# Binding a helix and strand surface of tRNA pseudouridine synthase B

A surface that mixes leucines, charged side chains and exposed backbone poses a chemical problem: a binder has to cover the nonpolar groups while compensating any polar groups it takes away from water. The site here was such a surface, on tRNA pseudouridine synthase B from the Nitrospinae/Tectomicrobia group, and the binder was a helical minibinder of 68 residues. All complexes were modelled, so structures and outcomes alike were predictions rather than measurements.

Target sequence: MKLSGALNLRKAAGPTSHDLVDEVRRLVPPRTKVGHAGTLDPMAEGVLPVCLGAATKLFPYLLDCRKTYRAVMRFGLVTDTQDATGRALAEREPGEITLEDAQRLLDTFMGESVQVPPMYSALKQSGTRLHVLARAGVEVERKGRPIQVFGVRALAAAGPLLTFEVTCSRGTYIRALCHDVGALRGSGGCLEALTRTALGPFRLEASRSLEEIRALAGEGRLAGALVSPAEVLAHLPALTVRPEAGGRVRHGGALRASDWGEGETPPGEGPVRLLSPEGELLAVGRVLSPRERGRGWVAPERVFA

Starting binder: MSEESKLIVKLIDNIKNEPVMSVIAWNLVKRASKYKKVPKEETERYKKEVRGMGFEDAKKYVLKILSL

Each trial mutated the reference, meaning the best binder so far, and was compared with it.

## Contacts along helices 1 and 2

The first trial made R31K in helix 2, where the arginine lay against target T108 and hydrogen-bonded to it and to the backbone of target R104. Predicted affinity after R31K was greatly reduced. The variant could not be placed reliably on the target, perhaps because lysine lacks the reach and spread of donors that a guanidinium group provides.

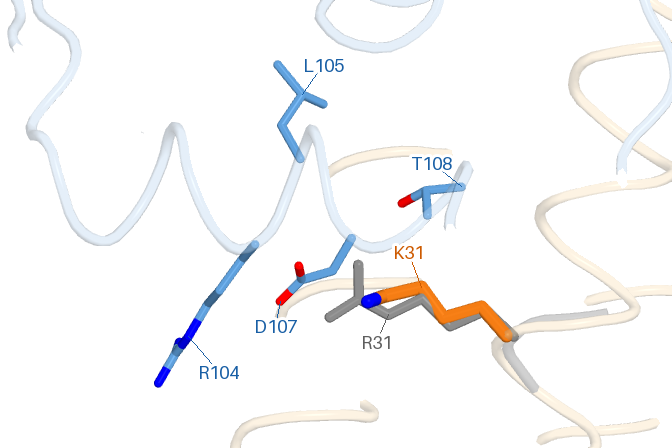
R31K near target R104 and T108, with the old side chain gray, the new one orange and target residues blue. The close-ups each come from a single predicted structure, whose polar contacts are dashed; only those that persist from model to model count as bonds in the text.

Next, R31W replaced the same arginine, the link to target R104 and T108. The computed outcome was a steep decline in binding. No dependable complex emerged, and a rigid indole probably could not reproduce those hydrogen bonds.

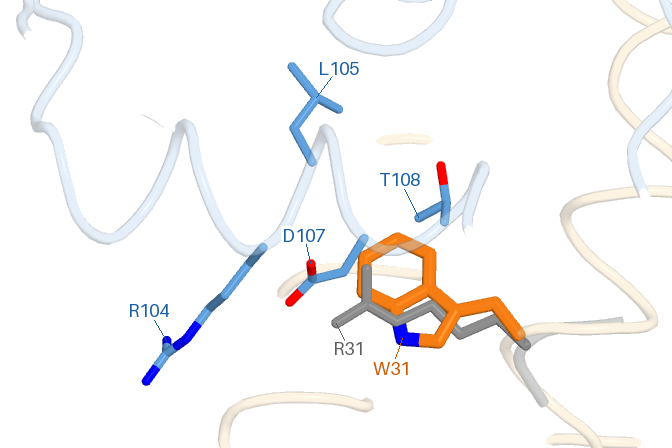
R31W beside target R104, L105, D107 and T108.

N14E+W26Q changed an asparagine that touched target R185 and hydrogen-bonded to its backbone, and a tryptophan that covered target E112, S113 and V114. Our model estimated that the pair diminished binding. The binding geometry became uncertain, and neither mutation could be blamed separately.

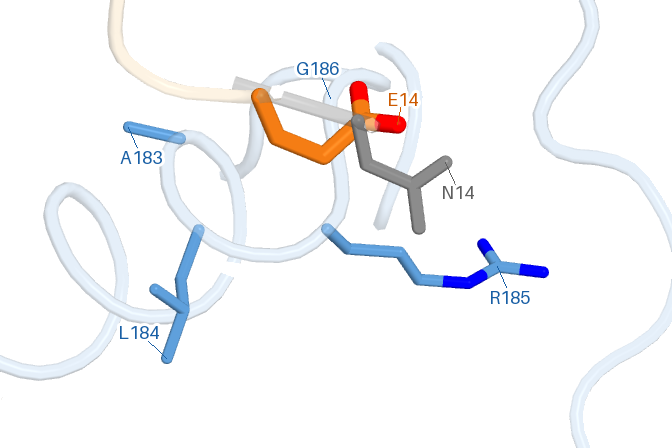
N14E beside target A183, L184, R185 and G186.

## The binder loop and its flanking helices

V20N altered a loop valine that rested against target H179. Relative to the reference, predicted affinity was raised, and V20N was carried forward. N20 now touched target V116, while binder E18 gained a hydrogen bond to target H179 and contact with A183. Binder I24 lost contact with target L184. The benefit may have come from the loop settling differently against this partly polar surface.

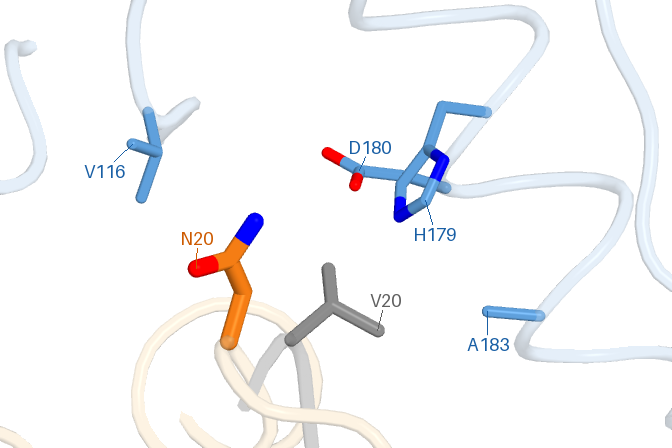
V20N among target V116, H179, D180 and A183.

L11M replaced a helix 1 leucine that met target L184. Modelled affinity improved, and this variant became the reference. M11 reached both L105 and L184 of the target, plausibly because methionine is longer and more flexible. Binder N14 added a hydrogen bond to the target L184 backbone and contact with G186, and binder I24 regained target L184.

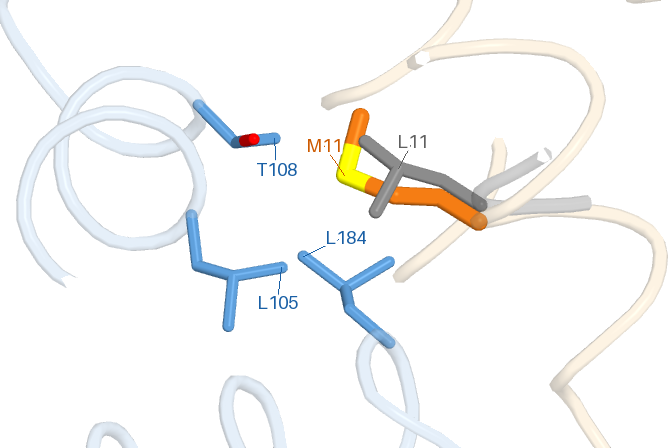
L11M with target L105, T108 and L184.

R31K was then tried in this new reference, where the arginine still bonded to target R104 and T108. The predicted result was a decline in binding. This time the lysine could be placed, leaning on T108 without the hydrogen bonds, which suggested that positive charge alone was insufficient.

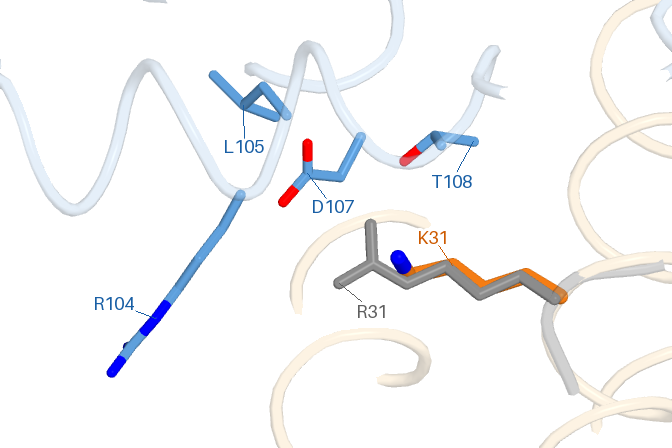
R31K alongside target R104, L105, D107 and T108.

E18P removed a loop glutamate that hydrogen-bonded to target H179 but sat near the like charge of target D180. Our model estimated that it sharply diminished binding. P18 touched target A183, while binder N14 lost its bond to target L184 and contact with G186, and binder I24 parted from target D180. The lost hydrogen bonds and proline's restricted backbone probably outweighed any relief of repulsion.

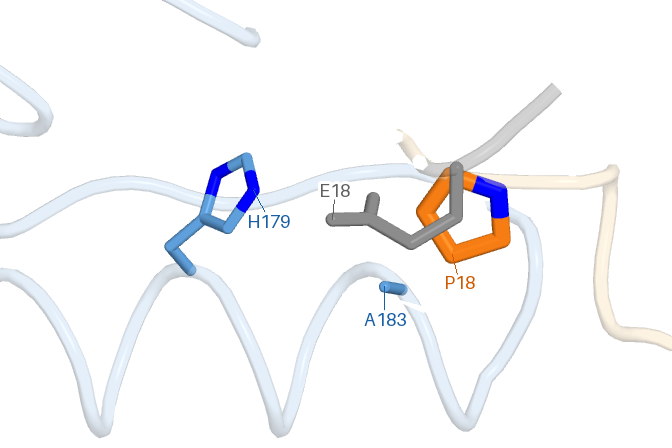
E18P next to target H179 and A183.

## The faces of helices 2 and 3

L28H changed a helix 2 leucine in contact with target L184. Against the reference, expected affinity was lowered greatly. No convincing bound arrangement was found, and a polar imidazole likely made a poor partner for the target leucine.

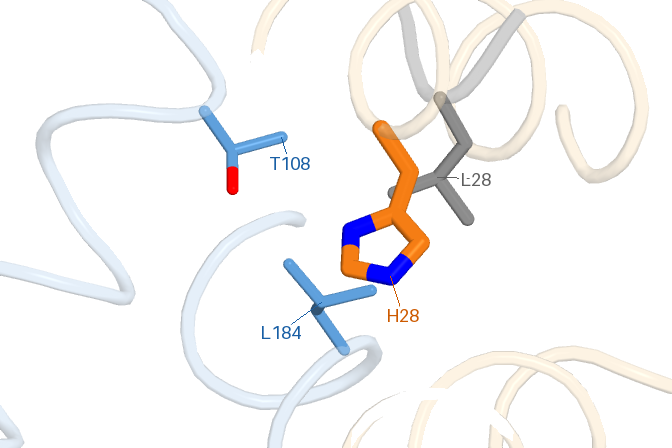
L28H near target T108 and L184.

I24A shortened an isoleucine that lay against target D180 and L184. Predicted affinity afterwards was much reduced. The model could not settle on a complex, possibly because alanine left a gap in the packing.

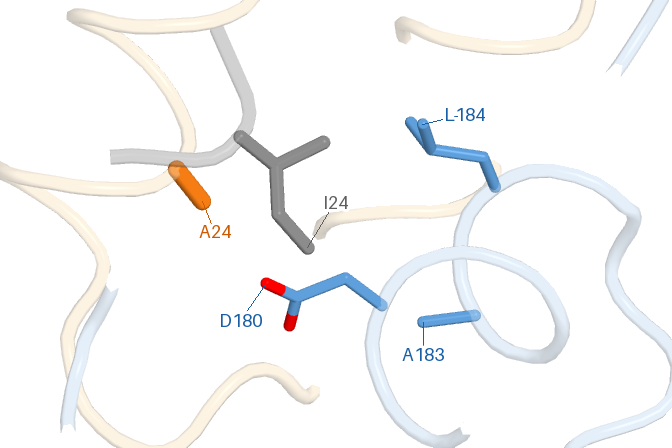
I24A facing target D180, A183 and L184.

In helix 3, K47R replaced a lysine that formed a salt bridge with target E112. The computed outcome was a decline in binding. Arginine kept the bridge, although binder I24 lost contact with target D180. The local contacts did not explain the result.

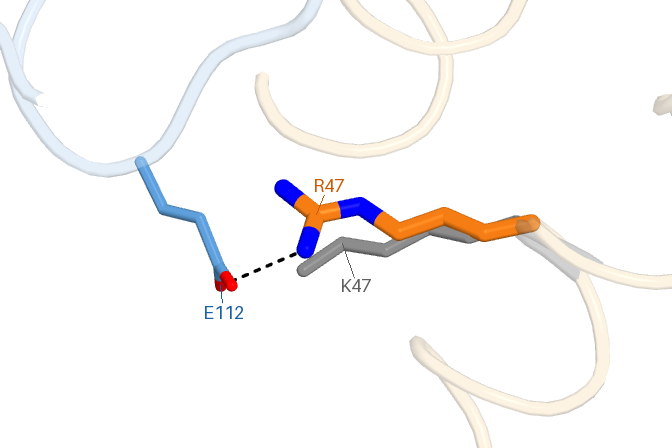
K47R opposite target E112.

K30R exchanged a helix 2 lysine that hydrogen-bonded to the backbone of target T108, M110 and E112. Our model estimated that binding was greatly diminished. R30 kept the bonds to M110 and E112 and lay against E112, but lost the bond to T108. A compact ammonium group may fit this cluster of carbonyls better than a flat guanidinium.

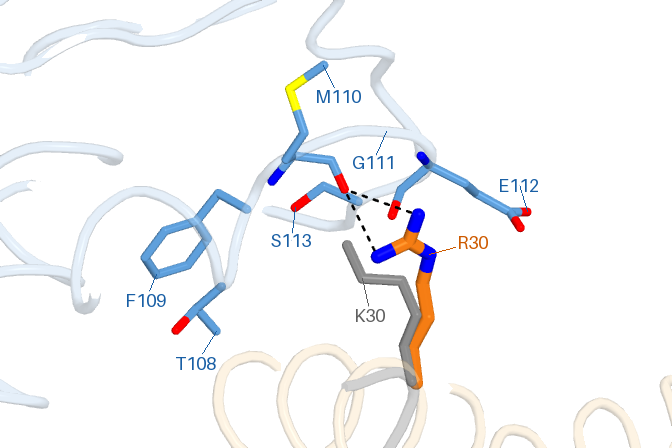
K30R beside the target segment from T108 to S113.

R31S put a small polar residue in place of the arginine bridging target R104 and T108. Relative to the reference, predicted affinity was lowered. Serine only grazed T108, and binder N14 lost its bond to target L184 and contact with G186. Like lysine and tryptophan, serine apparently could not supply arginine's hydrogen bonds.

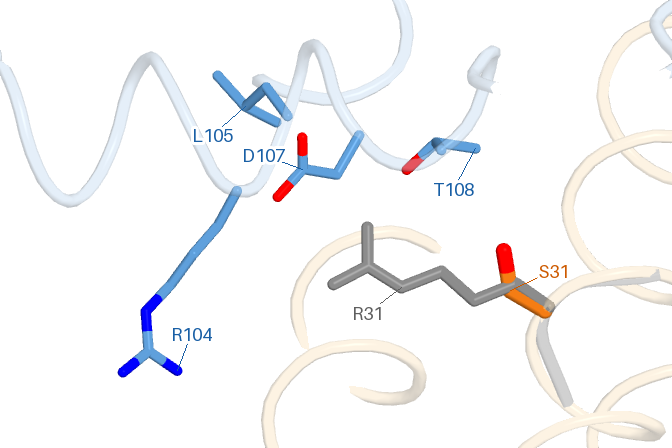
R31S with target R104, L105, D107 and T108.

## Around target L105 and L184

E3W+M11Y altered a glutamate joined to target R104 by a backbone hydrogen bond, and the methionine spanning target L105 and L184. Modelled affinity after these mutations was severely reduced. No trustworthy placement resulted. Tyrosine might have crowded the leucines, but its effect was not separated from that of tryptophan.

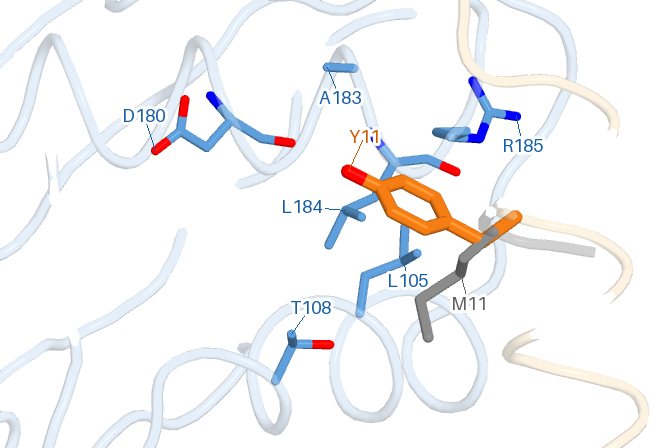
M11Y, with the variant laid onto the earlier design's pose, near target L105, T108 and L184.

M11I+E18S changed that same methionine and the glutamate hydrogen-bonded to target H179. The predicted outcome was a large decline in binding. I11 still met both target leucines, but S18 scarcely reached H179. Binder N14 lost its hydrogen bonds to the target L184 and R185 backbone, along with its packing against R185. New contacts from binder K16 to target G186 and binder N20 to target H179 seemingly did not compensate. Either mutation could have been responsible.

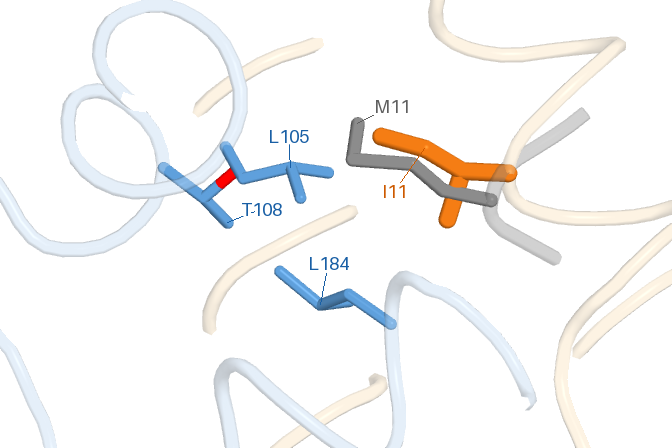
M11I beside target L105, T108 and L184.

I24L+Y61L replaced the isoleucine against target D180 and L184, and a helix 4 tyrosine with no persistent target contact. Our model estimated that the pair boosted binding, and both mutations were kept. L24 touched the same target residues, and L61 also lacked a lasting contact. Binder E18 lost its hydrogen bond to target H179, and binder N20 left target V116. These contacts did not account for the gain, which could have come from either mutation or both.

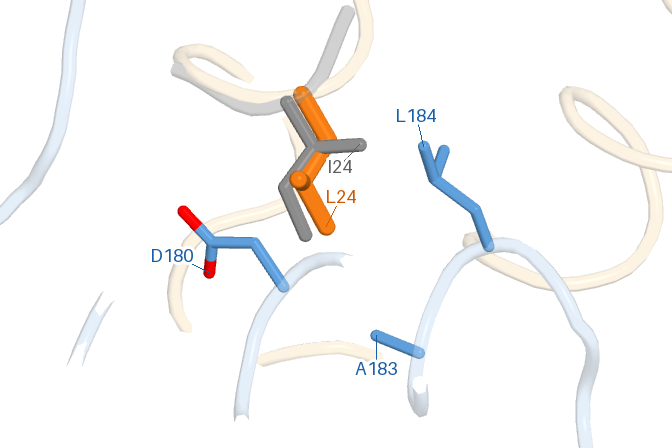
I24L against target D180, A183 and L184.

## The interface as a whole

The best design in the series carried L11M+V20N+I24L+Y61L. It was predicted to bind far better than the start, with a confidently modelled interface.

Final binder: MSEESKLIVKMIDNIKNEPNMSVLAWNLVKRASKYKKVPKEETERYKKEVRGMGFEDAKKLVLKILSL

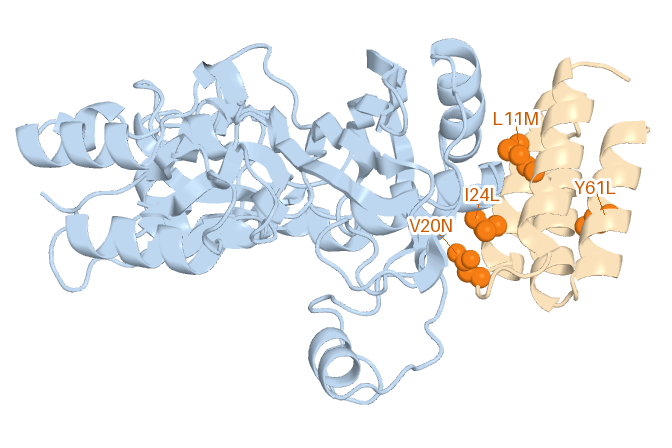
The whole final complex, with the target pale blue, the binder pale orange and side chains that differ from the start as orange spheres.

The predictions favored nonpolar side chains around target L184, supplied by binder M11, I15, L24 and L28. Methionine at 11 also reached target L105 and outperformed leucine. Position 24 appeared to need a large aliphatic residue and position 28 a nonpolar one, while binder V23 and W26 covered the target strand.

Around that packing, the favored designs hydrogen-bonded to the target backbone through binder N14, K30 and R31. The basic residues were not interchangeable, with lysine preferred at 30 and 47 and arginine at 31. In the loop, asparagine was preferred to valine at 20, and it hydrogen-bonded to target D180 in the final complex.

The predictions argued against proline at 18, alanine at 24, histidine at 28 and every replacement tried at 31. The mutations at 3, 14 and 26, like M11Y, M11I and E18S, were disfavored only in pairs, so their individual costs remained unknown.